The starting design is a nanobody set against a bacterial ParE-like toxin domain.

Target: MAIISLPTKRFWKCYWNLPGKIRTLADNSYKLWKEDPFHPSLKFEEIRPDIWRIKIGYRYRAIAKRYDNSVVWMWIGSHEDYNKLLGRV

Starting nanobody: DVQLQESGGGSVQAGGSLTLSCTASGLISDKRSYGWYRQAPGKERELIATIYSPVFTEYKDSVQGRFIITRDNTGDNTKSTVTLQMNRLKPEDTAVYYCNTYDYETDKQTWGQGTRVTVSS

In silico complex, binder last:
């Protein structure tokens, strides 16, 4: 069963605001996610009901809303901004 | 000002291949996606392929596995070439094909004028 990836316009705006080296890491993480979404290095984990996260390198994260056969990528950014979005700071 | 020029359209027999090119000029930034749309006679324009990043492409189901979108953005931030390789063409692929680009900094879309593809049975 293939999980369909549906990035939002907001996700792409965030992606293009990343430093170039981080965009390369995001690209590599996405390639791995497509082959094995639960690869241990991705930490693709539910953090709130239907809200999932992956790690992109040590300092970056992406957030998706998960449905039965798809994920909607909503945001990508620094670990610090991720914590702010989740109310942890 | 961004300008898009499509080329590579023409007539081909079913089962054949064509390569469409879209040359974008006047680019201010490379922070953009590109798409190919097509419009068959009497039908609404439909999105068939998008390239969002070097590694992220999407295709309409009817062209998945037959069409390949690629993007060459090397060296010159003012120009880009986007290609649509069309294989195993069918009569239902007959349409005018349009290139489109979306700029994530300005939220502006730009369209080309289209190139006609005819696939005869």
């Amino acid at each position: 069963m293939a999980i369909i990836s549906l990035p939002t316009k907001r996700f792409w705006k965030c992606y293009w605001n990343l430093p170039g080296k981080i965009r390369t890491l995001a690209d590599n993480s996405y390639k791995l996610w497509k082959e094995d979404p639960f690869h241990p290095s991705l930490k693709f984990e539910e953090i709130r009901p239907d809200i999932w996260r992956i790690k992109i390198g040590y300092r970056y994260r992406a957030i998706a809303k998960r449905y039965d056969n798809s994920v909607v990528w909503m945001w990508i950014g620094s670990h610090e901004d991720y914590n702010k979005l989740l109310g942890r700071v | 000002d961004v300008q898009l020029q499509e080329s590579g359209g023409g007539s081909v027999q079913a089962g054949g291949s064509l390569t469409l090119s879209c040359t974008a000029s006047g680019l201010i930034s490379d922070k953009r996606s590109y798409g190919w749309y097509r419009q068959a006679p009497g039908k609404e324009r439909e999105l068939i392929a998008t390239i969002y990043s070097p590694v992220f492409t999407e295709y309409k189901d009817s062209v998945q596995g037959r069409f390949i979108i690629t993007r060459d953005n090397t060296g010159d931030n003012t120009k880009s070439t986007v290609t649509l390789q069309m294989n195993r063409l069918k009569p239902e692929d007959t349409a005018v094909y349009y290139c489109n680009t979306y700029d994530y900094e300005t939220d502006k879309q730009t369209w080309g004028q289209g190139t006609r593809v005819t696939v005869s049975s």

Residues are numbered sequentially along each chain, without an antibody numbering scheme. The nanobody sits mostly on a helical face of the target. In CDR1, Lys31 rests on target Trp16. CDR2 places Tyr52, Ser53 and Phe56 around target Trp12 and Val55 against a further helical stretch, with Phe56 also reaching a strand. From CDR3, Tyr102, Tyr104 and Asp107 together cover target Lys9, Trp12, Lys13 and Trp16. All structures and binding outcomes here are computed predictions, not measurements.

## Round 1: K31R

Binder Lys31, which lies against target Trp16, becomes arginine. The prediction is essentially unchanged, and the starting design remains the current lead. Arg31 keeps that packing and hydrogen-bonds to target Asn17 and the Trp16 backbone, but the added bonds bring no evident benefit.

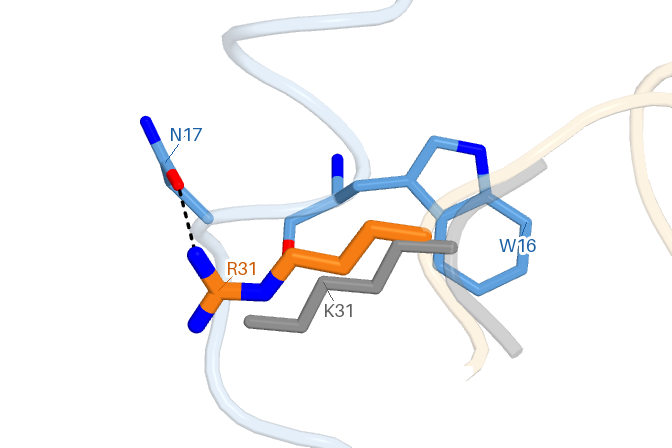
K31R beside target Trp16 and Asn17, with the old side chain gray, the new one orange and target residues blue. Only one of the repeated predictions is pictured each time, with dashes for its possible hydrogen bonds; the description keeps to bonds found in a majority of the models.

## Round 2: K31I + Y52L

Aliphatic side chains replace binder Lys31, on target Trp16, and Tyr52, on target Trp12. The pair comes out far behind in the prediction and is dropped. No reliable binding pose emerges, so the damage cannot be traced to either mutation.

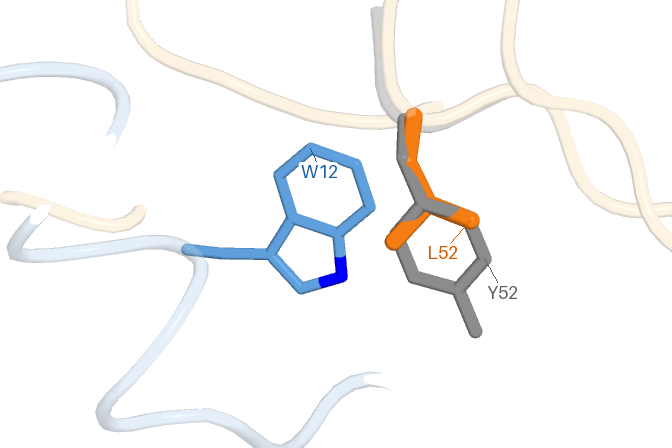
Y52L and target Trp12.

## Round 3: K31R + S53I

Arginine is tried again at the Trp16 contact, together with isoleucine for binder Ser53, which touches target Trp12 and Tyr15. This design is superior by the score and becomes the current lead.

Ile53 reaches target Trp16 as well as Trp12 and Tyr15. Arg31 bonds to the Trp16 backbone and sits near the like-charged target Arg23. Elsewhere, binder Tyr52 picks up target Pro7, Phe56 picks up Trp73 and Val55 gains a backbone hydrogen bond with Lys34, while Tyr102 loses its hydrogen bond to Lys9. Since K31R alone was neutral, S53I is the likelier source of the gain: a branched hydrocarbon should fill this aromatic patch better than a small hydroxyl.

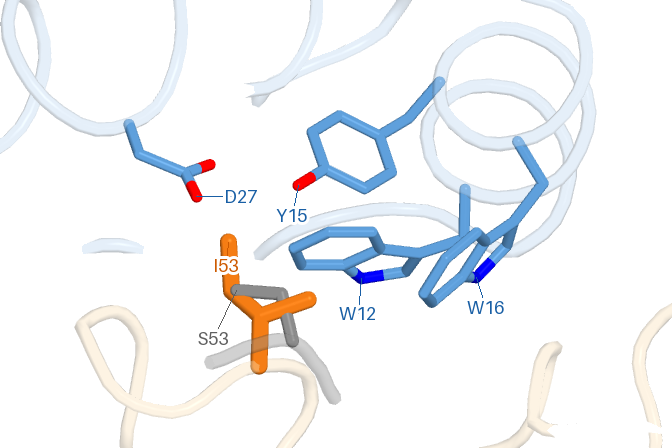
S53I among target Trp12, Tyr15, Trp16 and Asp27.

## Round 4: D107L

Binder Asp107 in CDR3 forms a salt bridge with target Lys13 and is changed to leucine. The mutation is expected to reduce affinity sharply and is not kept. The model finds no dependable pose. Leucine is close to aspartate in size but uncharged, which suggests that the charge pairing matters.

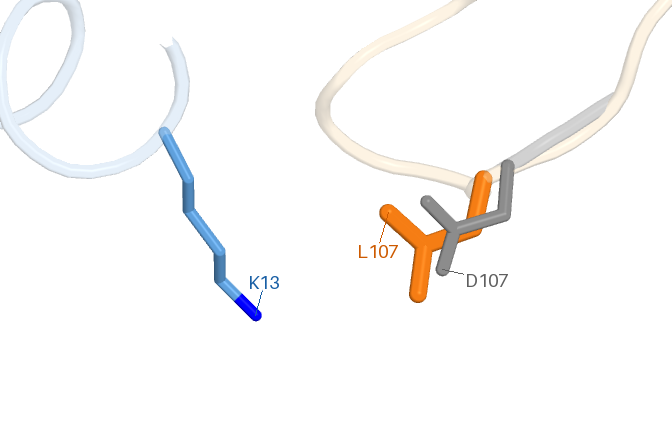
D107L next to target Lys13.

## Round 5: Y104M

Methionine replaces binder Tyr104, whose ring lies across target Lys9, Trp12, Lys13 and Trp16. The variant is inferior by the score, so tyrosine stays. Met104 touches only Trp12, and the backbone hydrogen bonds involving binder Arg31 and Val55 disappear. Binder Glu58 makes new contacts with target Ile4 and Ser5, evidently too little to compensate. A thin, flexible chain probably cannot cover the surface that the ring does.

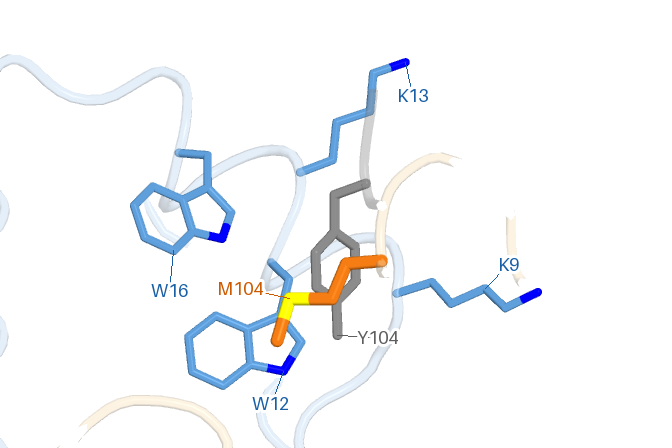
Y104M with target Lys9, Trp12, Lys13 and Trp16.

## Round 6: F56Y + Y102T

Binder Phe56, nestled among target Ser5, Pro7, Trp12, Tyr30 and Trp73, gains a hydroxyl, and Tyr102, on target Lys9, becomes threonine. The combination is predicted to be very harmful and is discarded. Without a trustworthy pose, it is unclear whether the added hydroxyl, the lost ring or both are responsible.

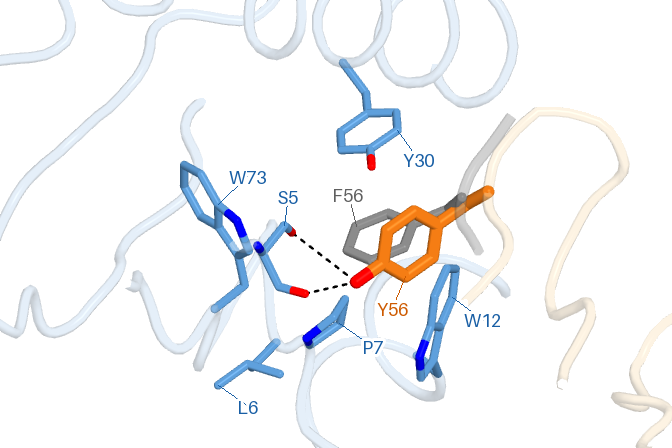
F56Y with target Ser5, Leu6, Pro7, Trp12, Tyr30 and Trp73.

## Round 7: D30G + R32N

Binder Asp30 and Arg32 flank Arg31 in CDR1, each only grazing target Trp16, and both give up their charge. The double mutant comes out ahead in the prediction and is now the current lead. Gly30 still only brushes Trp16, Asn32 has no consistent target contact, and the backbone bond between binder Val55 and target Lys34 is lost. The contacts do not explain the gain. The loop may settle more easily, but neither mutation can be credited alone.

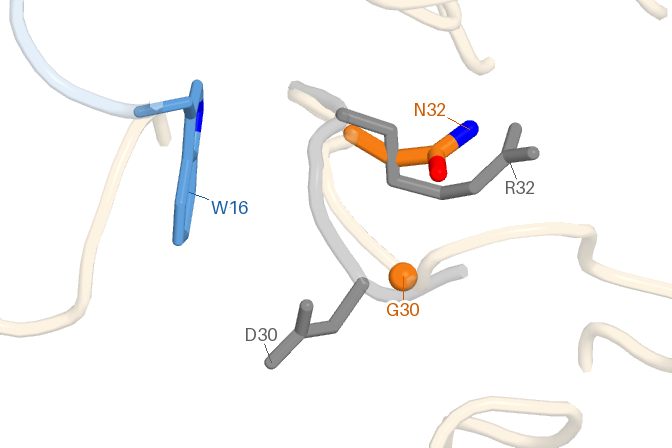
D30G and R32N near target Trp16.

## Round 8: K108R

Binder Lys108 in CDR3, which has no lasting contact with the target, becomes arginine. The swap is predicted to be harmless but no help, and the current lead stands. Arg108 also stays clear of the target, consistent with a position outside the interface.

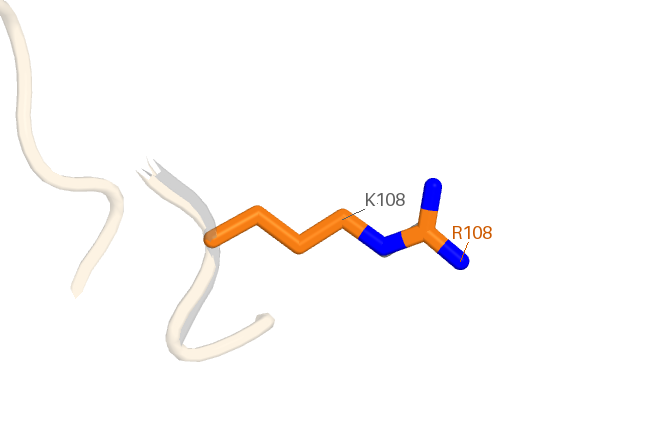
K108R, with no target residue close enough to be drawn.

## Round 9: F56N

Asparagine takes the place of binder Phe56, the ring touching target Ser5, Pro7, Trp12, Tyr30 and Trp73. By the score this is greatly inferior, and Phe56 is retained. Asn56 keeps Trp12 and Tyr30 but loses the strand residues Ser5, Pro7 and Trp73. A short polar amide seems unable to span this largely nonpolar site between helices and strands.

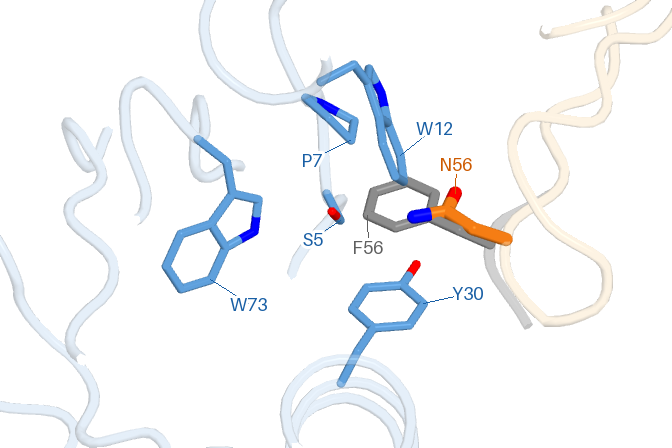
F56N amid target Ser5, Pro7, Trp12, Tyr30 and Trp73.

## Round 10: Y52G

Binder Tyr52, resting on target Pro7 and Trp12, is reduced to glycine. A large drop in affinity is expected, so the mutation is set aside. No convincing pose remains. Removing the ring probably uncovers both target residues, and glycine may also loosen CDR2.

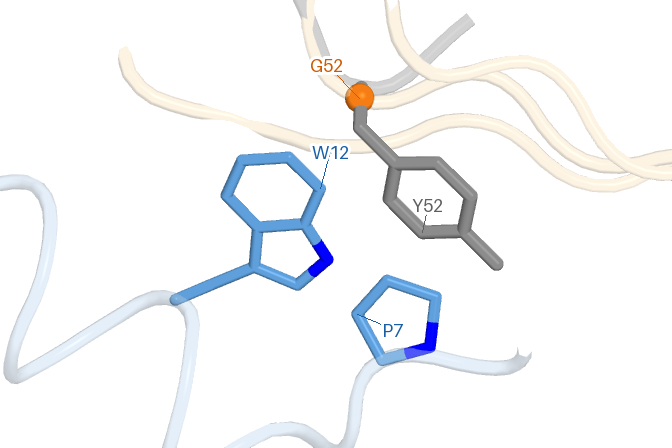
Y52G beside target Pro7 and Trp12.

## Round 11: G30E

Binder Gly30, at the fringe of target Trp16, becomes glutamate. The design falls well behind in the prediction, and glycine stays. Glu30 packs against Trp16 and forms a salt bridge with target Arg23, while binder Arg31 is no longer near that like charge. These changes look favorable and do not account for the result; a new salt bridge does not guarantee a better design.

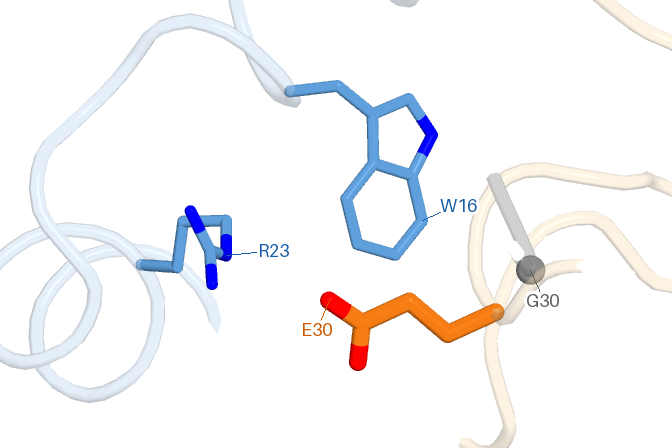
G30E with target Trp16 and Arg23.

## Round 12: R31G + Y52G

Glycine replaces both binder Arg31, which packs and hydrogen-bonds at target Trp16, and Tyr52, on target Pro7 and Trp12. The pair is predicted to be severely harmful and is not carried forward. The pose is again uncertain. Y52G alone was already very damaging, so this says little about R31G.

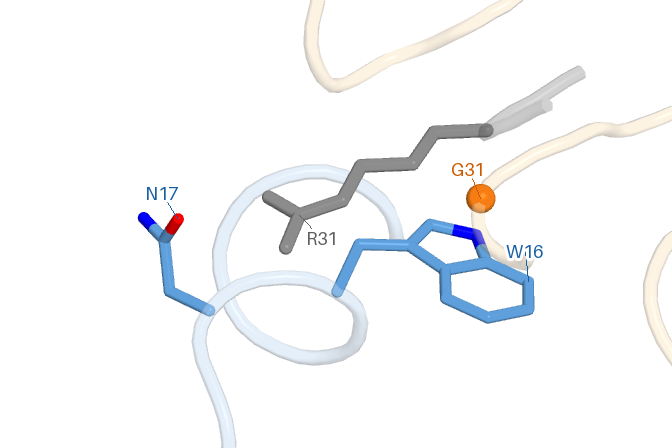
R31G near target Trp16 and Asn17.

## Round 13: R31S

Binder Arg31 is now mutated by itself, putting serine at the contact with target Trp16. This comes out far behind the current lead in the prediction. Ser31 still touches Trp16, but the backbone hydrogen bond is gone. Lysine did as well as arginine without that bond in round 1, so the lost length or positive charge is the likelier cause.

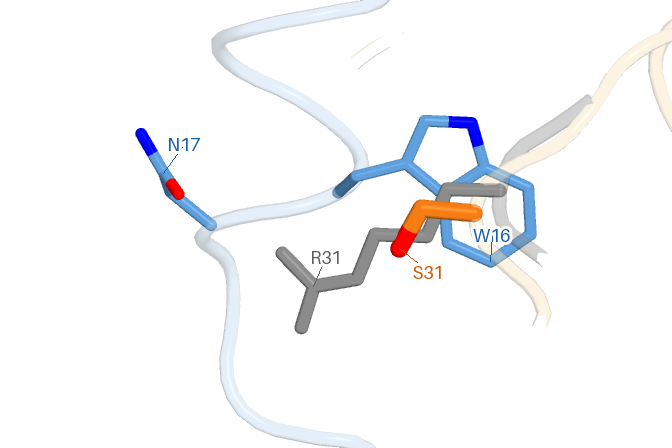
R31S beside target Trp16 and Asn17.

## Round 14: R31L

Leucine is next in place of binder Arg31, which lies along target Trp16 and bonds to its backbone. It is expected to reduce affinity greatly, and arginine remains. The complex has no well-defined pose. Hydrophobic bulk next to the tryptophan apparently cannot substitute for a long chain with a basic tip.

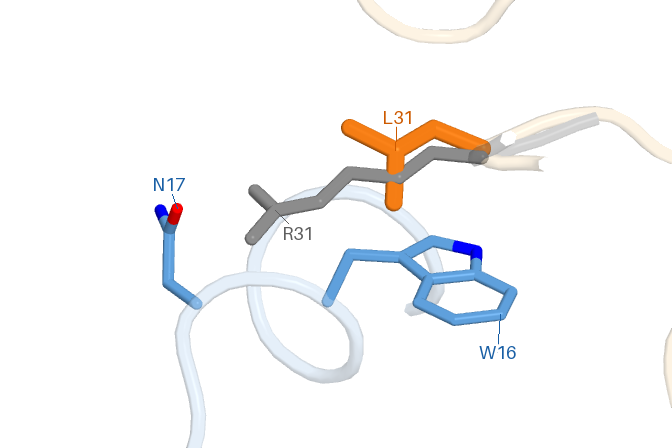
R31L with target Trp16 and Asn17.

## Round 15: Y104L

Binder Tyr104, spanning target Lys9, Trp12, Lys13 and Trp16, becomes leucine. The variant is far inferior by the score and is dropped. No pose can be assigned with confidence. Taken with the methionine result, this suggests the site needs a broad aromatic ring and that hydrophobicity alone is insufficient.

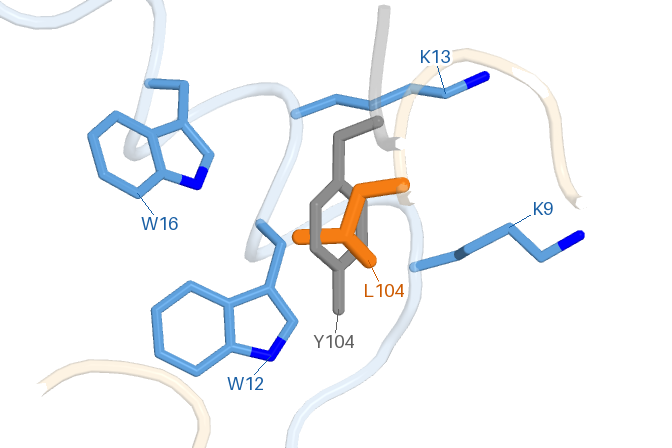
Y104L facing target Lys9, Trp12, Lys13 and Trp16.

## Round 16: R31S + F56Y

Serine replaces binder Arg31 at target Trp16, and tyrosine replaces Phe56 among target Ser5, Pro7, Trp12, Tyr30 and Trp73. Together they are predicted to be strongly harmful, leaving the current lead in place. Ser31 only packs on Trp16. Tyr56 hydrogen-bonds to the Ser5 backbone but loses Trp73, while binder Tyr52 slips off target Pro7 and Tyr104 off Lys9. R31S alone carried a large penalty, so F56Y does not rescue it, but its own effect is unresolved.

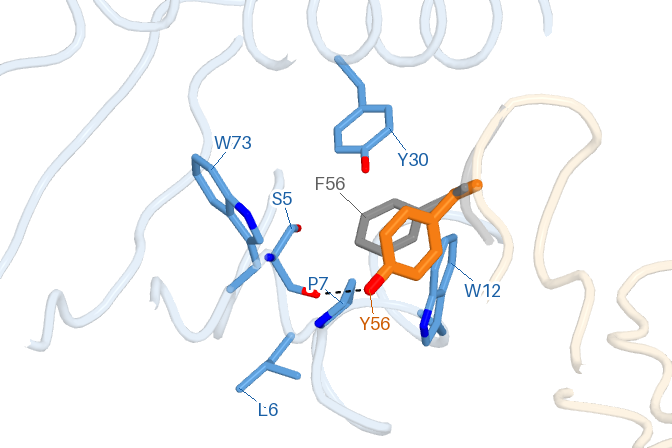
F56Y alongside target Ser5, Leu6, Pro7, Trp12, Tyr30 and Trp73.

## Round 17: E58I

Binder Glu58 in CDR2 only skims the target strand at Ser5, Leu6 and Pro7, and is changed to isoleucine. The mutation is expected to enhance affinity and joins the current lead. Ile58 settles against Leu6 and Pro7, and the backbone bond between binder Val55 and target Lys34 returns. A branched hydrocarbon probably suits these nonpolar residues better than a carboxylate, which is costly to remove from water.

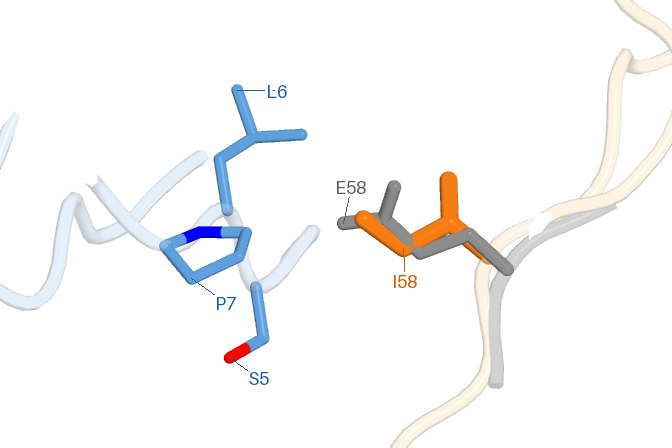
E58I along target Ser5, Leu6 and Pro7.

## Round 18: V55F + Y104G

Binder Val55, which packs on target Asp27 and Lys31 and has the backbone bond with Lys34, becomes phenylalanine. Tyr104, now on target Lys9, Trp12 and Trp16, becomes glycine. The pair lands far behind in the prediction and is not kept. There is no credible pose. Losing the ring at 104 could be enough, given the earlier substitutions there, so V55F cannot be judged separately.

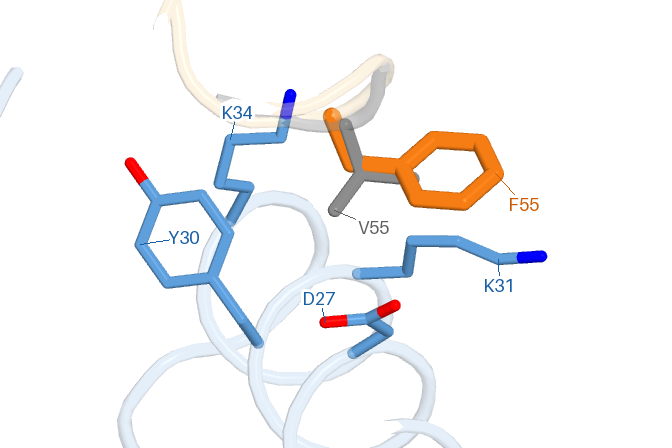
V55F near target Asp27, Tyr30, Lys31 and Lys34.

## Round 19: R31E

The charge of binder Arg31, which contacts target Trp16 and lies close to Arg23, is reversed. By the score the result is much inferior, and arginine is kept. Glu31 touches Trp16 but loses the backbone hydrogen bond and forms no salt bridge with Arg23. The position seems to prefer a long basic side chain despite the neighboring positive charge.

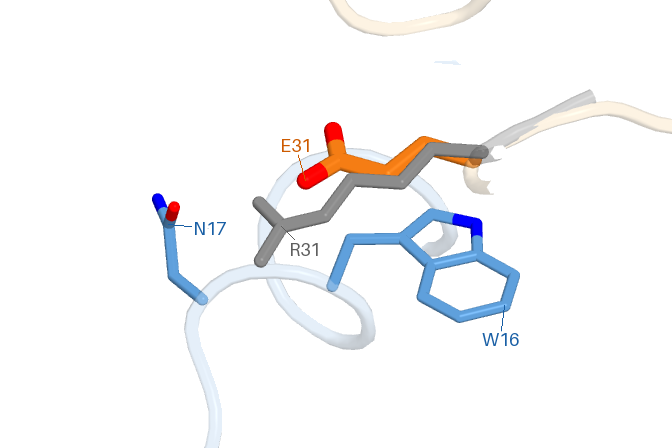
R31E next to target Trp16 and Asn17.

## The final design and what the target favors

The best design is the lead from round 17, carrying D30G + K31R + R32N + S53I + E58I. It comes out far ahead of the start in the prediction, with a confidently modelled interface.

Final nanobody: DVQLQESGGGSVQAGGSLTLSCTASGLISGRNSYGWYRQAPGKERELIATIYIPVFTIYKDSVQGRFIITRDNTGDNTKSTVTLQMNRLKPEDTAVYYCNTYDYETDKQTWGQGTRVTVSS

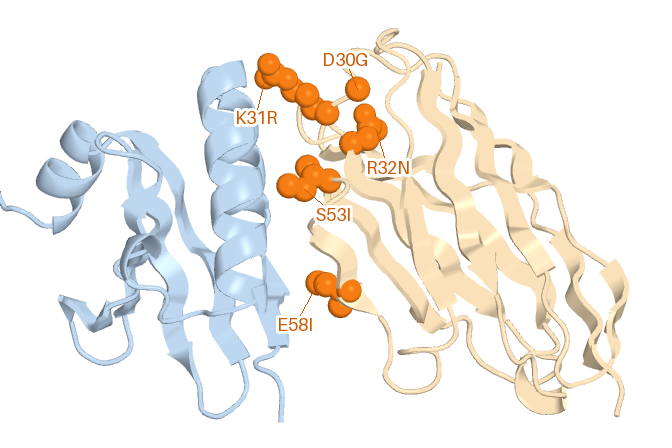
The whole final complex, with the target pale blue, the binder pale orange and side chains that differ from the start as orange spheres.

The predictions favor a binder that surrounds target Trp12 and Trp16 with aromatic and branched nonpolar side chains. Binder Tyr52, Phe56 and Tyr104 supply the rings, and Ile53 fills in beside target Tyr15. Ile58 extends the nonpolar contact to Leu6 and Pro7 on the target strand. Two charged binder positions also appear important: a long basic residue at 31 against target Trp16, and an acid at 107 paired with target Lys13. Binder Val55 and Tyr102 complete the interface, though neither was mutated alone, and Gly30 with Asn32 is favored as a pair for reasons the contacts leave open.

The predictions argue against replacing the rings at binder positions 52, 56 and 104 with smaller or nonaromatic side chains, putting serine, leucine or glutamate at 31, or trading the acid at 107 for a hydrophobe. They also disfavor glutamate at 30 or 31, however inviting target Arg23 looks as a partner.